Researcher: The target is a polyketide synthase dehydratase domain-containing protein from Xanthomonadales.

Target sequence: MQFSIAHDHPSLPGHFPGRPLVPGVVVLDHVLAAIEAAHGPLDGLRLPQVKFARPLLPGQEATVALEQRDAGRWRFHVHHAGGLVASGEVAARAA

Starting minibinder: GKEEMALILLYELFDFLKKAAGGITPRMAQKLFDSFLEIVPEEYRKDLRKEFKKDLKEYKKKLQ

Folding the sequences together gives this model.
Amino acid sequence: MQFSIAHDHPSLPGHFPGRPLVPGVVVLDHVLAAIEAAHGPLDGLRLPQVKFARPLLPGQEATVALEQRDAGRWRFHVHHAGGLVASGEVAARAA
Amino acid sequence: GKEEMALILLYELFDFLKKAAGGITPRMAQKLFDSFLEIVPEEYRKDLRKEFKKDLKEYKKKLQ
């Protein structure tokens, strides 16, 4: 799945005057949305591991790569231009 | 460790709710909060719940 955040996105005010950055929680929102799109609504979501390696800027296209480990567990990587933005693991109870 | 990561992400979420005009639904904000709260020590949870409830209420007003 791919996404980008427009320069006028409502998440950007306050993050940071003159140098807008996509908030980390917005990146995570897209990761969770990608999982729910593939597997339906999830309950009991947990994020046992999250790392942010690089900032994501407005207009930069990000790619979410998901690898399902088992029912209710996924590893994710978010890349921009081949560089790692974020990675981690999501766990959920079966709905 | 995991506890420090969870606290950092909770403070990022609170900062987001205070500053942003939107971009995450209240339902998703609640899911993120609940996920991070499970990891933090019990002694922090009451104060974190109070702050989240206040910040989410103000954030919801901005979405209207």
């Amino acid at each position: 799945m791919q996404f980008s955040i427009a320069h006028d996105h409502p998440s950007l005010p306050g993050h940071f005057p003159g140098r807008p950055l996509v908030p980390g929680v917005v990146v995570l929102d897209h990761v969770l949305a990608a999982i729910e799109a593939a597997h339906g609504p999830l309950d009991g979501l947990r994020l046992p591991q999250v790392k942010f390696a690089r900032p994501l800027l407005p207009g930069q296209e990000a790619t979410v790569a998901l690898e399902q480990r088992d029912a209710g567990r996924w590893r994710f990587h978010v890349h921009h231009a081949g560089g790692l933005v974020a990675s981690g693991e999501v766990a959920a109870r079966a709905a | 460790g995991k506890e420090e990561m969870a606290l950092i992400l909770l403070y990022e979420l609170f900062d987001f709710l205070k500053k942003a005009a939107g971009g995450i639904t209240p339902r998703m904000a609640q899911k993120l909060f609940d996920s991070f709260l499970e990891i933090v020590p019990e002694e922090y949870r009451k104060d974190l719940r109070k702050e989240f409830k206040k910040d989410l209420k103000e954030y919801k007003k901005k979405l209207q």

Modeller: All the complexes are computed, and the binding outcomes drawn from them are predictions rather than measurements.

Researcher: What does Glu38→Asp + Tyr44→Lys do to the starting binder?

Modeller: It makes a far better predicted binder, which becomes the baseline. In the binder's second helix, Asp38 rests against target Arg46 as glutamate did, keeping a negative charge near it on a shorter side chain. Binder Ser35 gains packing against target Leu47. Position 44, in the third helix, has no lasting target contact as either residue. These small differences hardly explain so large a gain, and neither change can be credited alone.

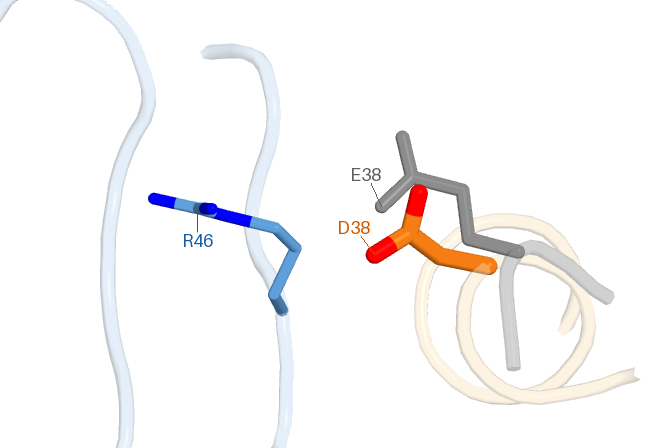
Glu38→Asp beside target Arg46, with the old side chain in gray, the new one in orange and the target residue in blue. Only one of the repeated predictions is pictured each time, with dashes for its possible hydrogen bonds; the text counts only contacts that most of the models share.

Researcher: With those carried forward, what about Ala21→Met + Leu32→Val?

Modeller: That candidate ranks far lower. In the baseline, the binder's loop residue Ala21 forms a backbone hydrogen bond with target Pro10, and binder Leu32 meets the target's own Leu32. The altered binder cannot be placed reliably on the target, so there are no new contacts to explain the drop.

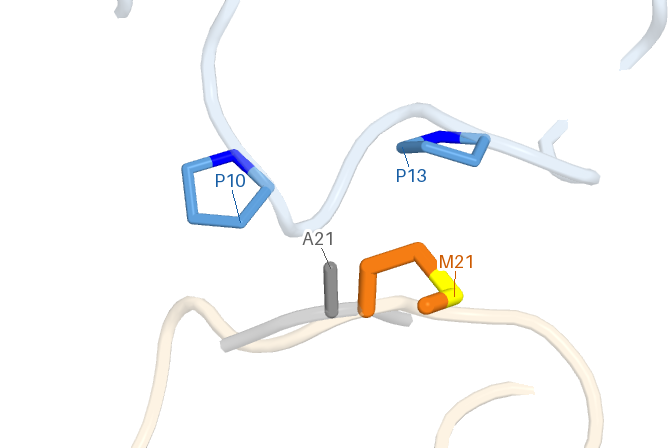
Ala21→Met with target Pro10 and Pro13.

Researcher: And Ala21→Thr + Ile39→Asn?

Modeller: The pair is expected to help, and both join the baseline. Thr21 preserves the backbone bond to target Pro10. In the second helix, Ile39 only grazed target Leu47, whereas Asn39 hydrogen-bonds to its backbone. Binder Leu32 also gains contact with target Leu28 and Asp29, though the first helix loses some packing. An amide plausibly suits that stretch of target backbone, but its effect is not isolated.

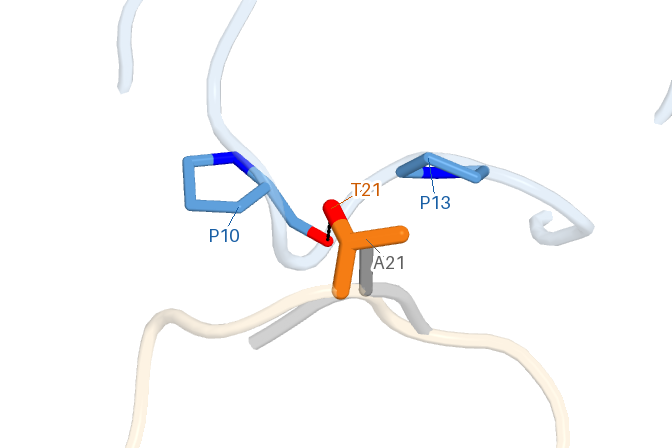
Ala21→Thr near target Pro10 and Pro13.

Researcher: How does Arg27→Leu fare?

Modeller: It is expected to reduce affinity, so Arg27 stays. From the second helix, arginine forms a salt bridge with target Glu36, while uncharged leucine finds no stable partner. Binder Glu12 also loses its hydrogen bonds to the backbone of target Gly24 and Val25, so the cost may extend beyond the missing charge pair.

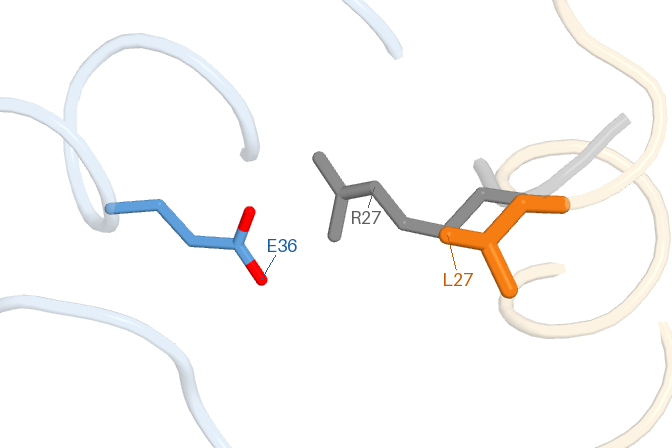
Arg27→Leu with target Glu36.

Researcher: What happens with Phe16→Ile + Met28→Ile?

Modeller: This is a much poorer predicted binder. Phe16, in the first helix, lies against target Ser11, Val25 and Val26; isoleucine keeps only Val25 of these and adds Pro23. In the second helix, Ile28 retains methionine's contact with target Asp29 but loses target Leu32. The salt bridge from binder Lys31 to target Glu36 also disappears. Short, branched isoleucine may lack the necessary reach at either site or both.

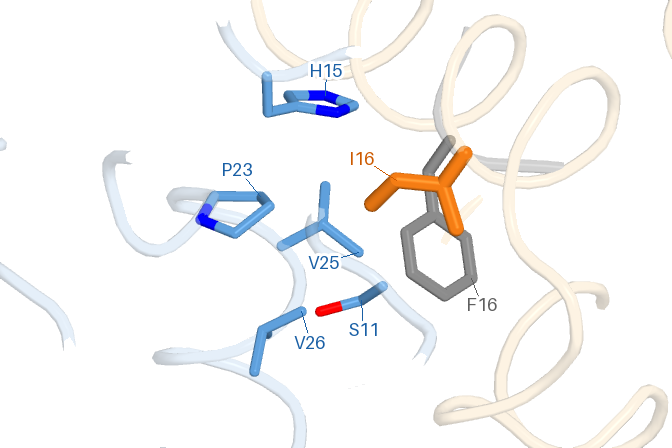
Phe16→Ile among target Ser11, His15, Pro23, Val25 and Val26.

Researcher: What about Gly23→Gln?

Modeller: It is expected to hurt badly. Gly23 sits in the binder's loop, just brushing target His9, Pro10 and Asp29, and glutamine makes no persistent contact there. Farther along, binder Lys31 and Ser35 lose their packing with target Leu45, and binder Asn39 loses its hydrogen bond. Glycine may permit a loop shape that seats the following helix.

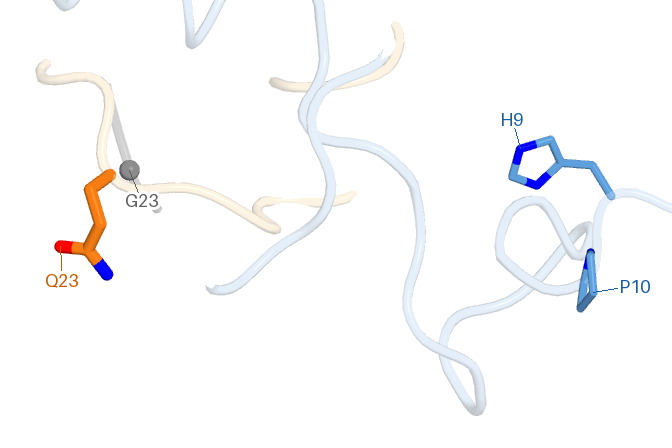
Gly23→Gln beside target His9 and Pro10.

Researcher: And Lys2→Gly?

Modeller: Predicted binding is essentially unchanged, and the baseline keeps lysine. At the start of the first helix, Lys2 only skims target Pro48 and glycine holds no contact, so there seems little to lose.

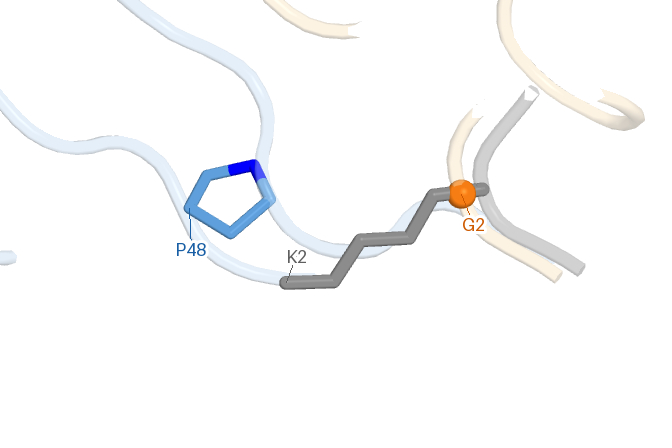
Lys2→Gly near target Pro48.

Researcher: How does Glu12→Tyr + Lys31→Ile compare?

Modeller: It ranks much lower. Glu12, in the first helix, hydrogen-bonds to the backbone of target Gly24 and Val25, while tyrosine has no consistent contact. Lys31, in the second, pairs with target Glu36 and bonds to the backbone of target Leu42; isoleucine keeps only the packing against target Leu45. Both changes remove polar links, a likely cause of the drop, although their shares cannot be separated.

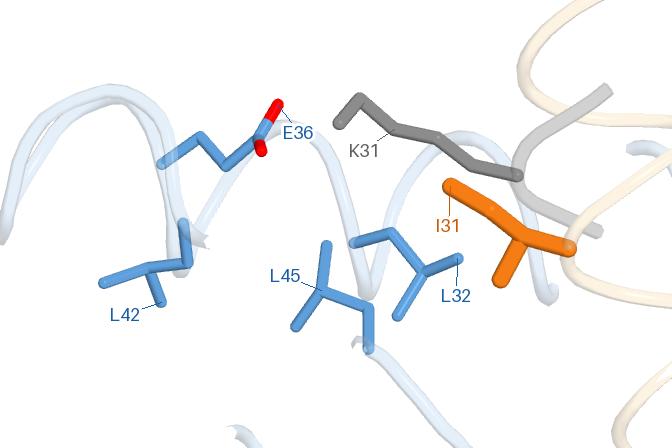
Lys31→Ile with target Leu32, Glu36, Leu42 and Leu45.

Researcher: What does Gly23→Trp do?

Modeller: It gives a poorer predicted binder. Where glycine made only glancing contact, tryptophan spreads over target His9, Pro10, Ser11, Val25, Val26 and Asp29. However, binder Phe16 loses target Val26, and binder Ile24 loses target Asp29, suggesting that the ring competes with its neighbours. Its added packing might explain why it costs less than glutamine, but glycine outranks both.

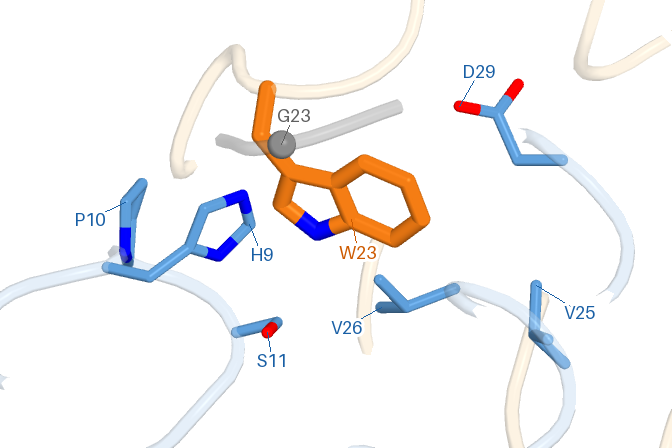
Gly23→Trp among target His9, Pro10, Ser11, Val25, Val26 and Asp29.

Researcher: And Thr21→Tyr, in the same loop?

Modeller: That is expected to hurt. Tyrosine leans on target Pro10 and Ser11 but gives up the backbone bond to Pro10. New salt bridges appear elsewhere, including binder Asp38 to target Arg46, while some packing on target Leu45 is lost. The close backbone pairing may be worth more here than a large ring.

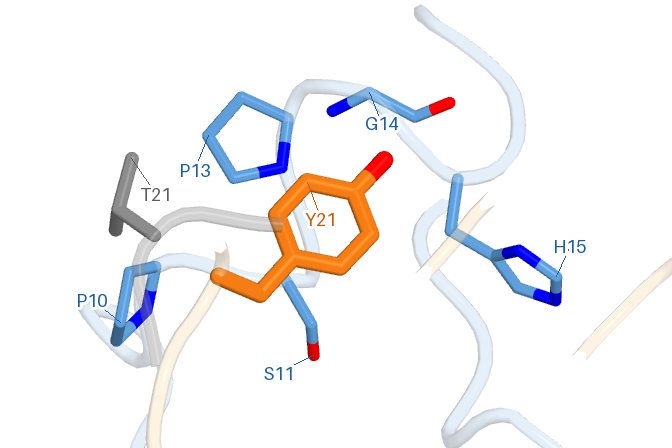
Thr21→Tyr with target Pro10, Ser11, Pro13, Gly14 and His15.

Researcher: What about Ser35→Ala?

Modeller: It is expected to enhance affinity, and Ala35 enters the baseline. In the second helix, serine touched target Leu45, Arg46 and Leu47; alanine keeps Arg46 and Leu47. No new contact explains the gain. Alanine favors helices and has no hydroxyl to strip of water on binding, and either property could contribute.

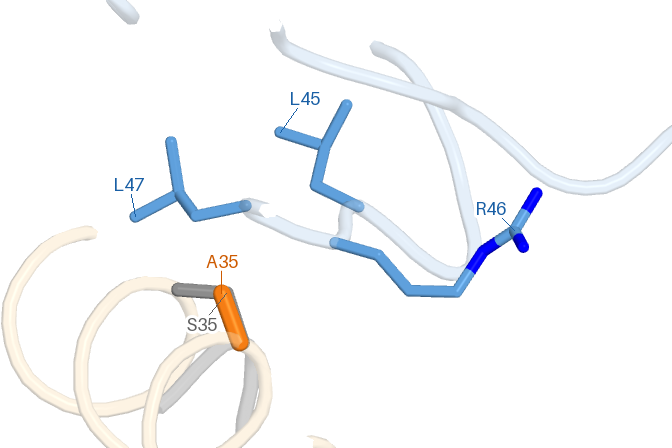
Ser35→Ala beside target Leu45, Arg46 and Leu47.

Researcher: From there, how does Leu13→Val + Phe16→Val do?

Modeller: The candidate ranks far lower. In the first helix, Val13 meets target Val25 more fully than leucine did. But Val16, like isoleucine earlier, loses target Ser11 and Val26 while picking up Pro23, and binder Ile24 again loses target Asp29. The repeated pattern suggests that the phenyl ring matters, though neither candidate changes it alone.

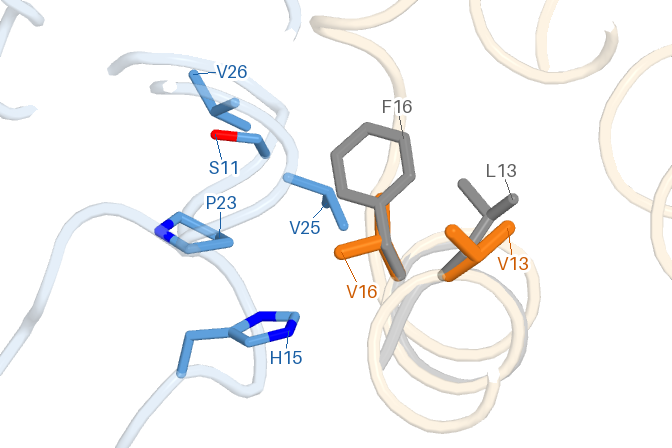
Leu13→Val + Phe16→Val with target Ser11, His15, Pro23, Val25 and Val26.

Researcher: And Arg27→Ala + Ala35→Leu?

Modeller: Together they are expected to reduce affinity sharply. Ala27 cannot form arginine's salt bridge with target Glu36. Leu35 adds target Leu32 and Leu45 to alanine's contacts, yet binder Lys31 loses its bond to target Leu42. Leucine may crowd that region, but replacing Arg27 is already unfavorable on its own, so bulk at 35 is only a suspect.

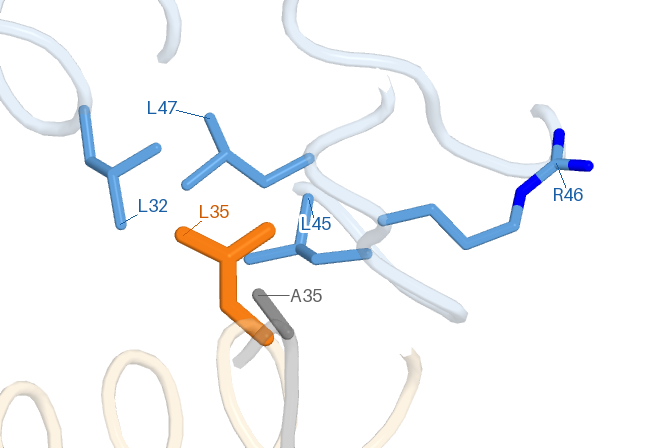
Ala35→Leu among target Leu32, Leu45, Arg46 and Leu47.

Researcher: What comes of Lys2→His + Phe36→Tyr?

Modeller: It ranks lower than the baseline. His2 turns a faint contact with target Pro48 into a hydrogen bond to its backbone. In the second helix, Phe36 nestles against target Val25, Leu28 and Leu47, and tyrosine loses Val25. Binder Glu12 also loses its bonds to the target backbone. A hydroxyl may fit this nonpolar patch poorly, though His2 could play a part.

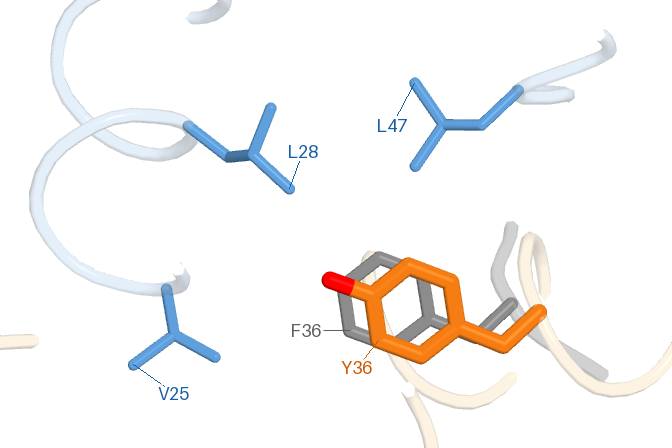
Phe36→Tyr with target Val25, Leu28 and Leu47.

Researcher: How about Ala20→Trp + Phe36→Val?

Modeller: That makes a poorer predicted binder. In the loop, Trp20 extends alanine's contact with target Ser11 to Pro10, Leu12 and Pro13, but binder Thr21 loses its backbone bond to target Pro10. Val36 scarcely reaches target Leu47 and leaves the rest of phenylalanine's patch. Either loss could outweigh the added packing.

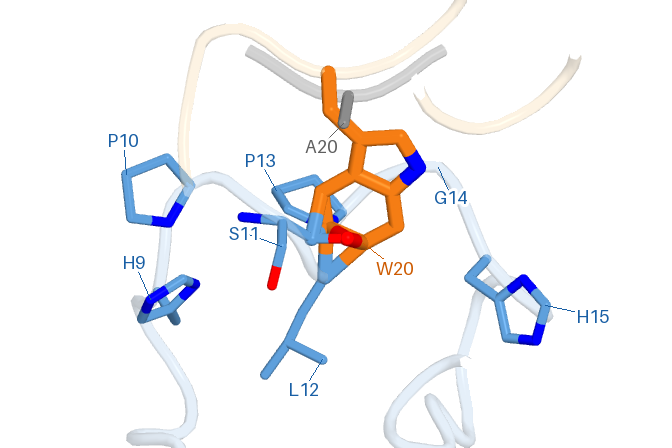
Ala20→Trp beside the target stretch from His9 to His15.

Researcher: And Phe36→Arg by itself?

Modeller: It is expected to hurt severely. Arginine touches target Leu47 and bonds to its backbone, but abandons target Val25 and Leu28. Binder Glu12 also loses its hold on target Gly24 and Val25. Taken with the tyrosine and valine candidates, this suggests that the site prefers a side chain both large and nonpolar.

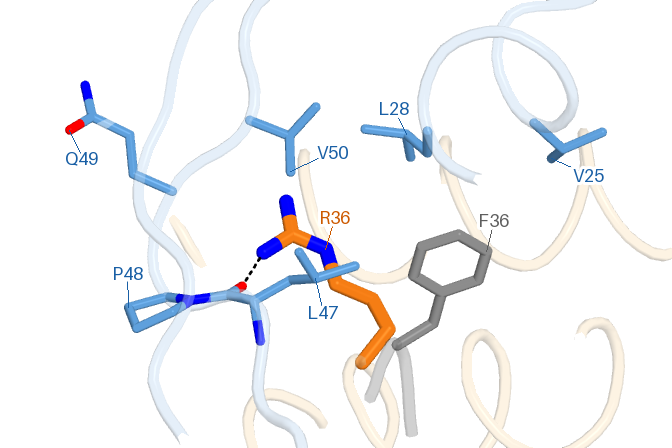
Phe36→Arg with target Val25, Leu28, Leu47, Pro48, Gln49 and Val50.

Researcher: Which candidate ranks highest overall?

Modeller: The one carrying Ala21→Thr + Ser35→Ala + Glu38→Asp + Ile39→Asn + Tyr44→Lys. It is a far better predicted binder than the start, and its interface is modelled with confidence.

Its sequence: GKEEMALILLYELFDFLKKATGGITPRMAQKLFDAFLDNVPEEKRKDLRKEFKKDLKEYKKKLQ

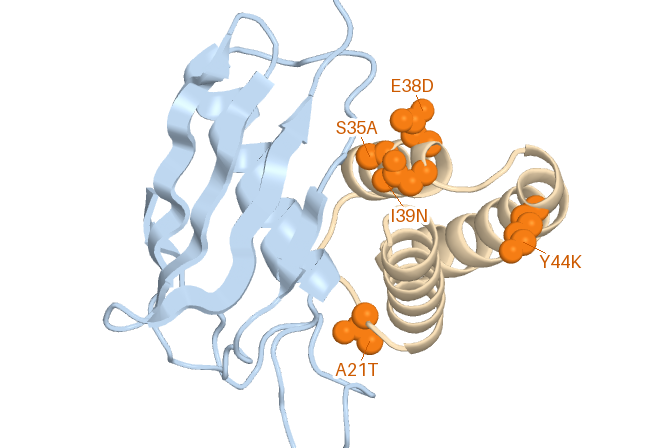
The whole final complex, with the target in pale blue, the binder in pale orange and side chains that differ from the start as orange spheres.

Researcher: So what does this target want from a binder?

Modeller: The predictions favor nonpolar cover over target Val25, Val26, Leu28, Leu32 and Leu47. The binder supplies it through Phe16 and Phe36, supported by Leu9, Ile24, Met28 and Leu32.

Around that core, they favor matched polar groups: binder Glu12 against the backbone of target Gly24 and Val25, and positive Arg27 and Lys31 facing target Glu36. Binder Asp38, which touches target Arg46 and forms a salt bridge with target Arg93, and binder Asn39, bonded to the backbone of target Leu47, fit this pattern, though each arrives with another change.

They also favor alanine at binder position 35 and a compact binder loop, with glycine at 23 and the backbones of Thr21 and Gly22 paired with target Pro10 and Ser11. They argue against bulky loop residues, smaller or more polar replacements for those phenylalanines, and extra contacts gained at the expense of existing hydrogen bonds and salt bridges.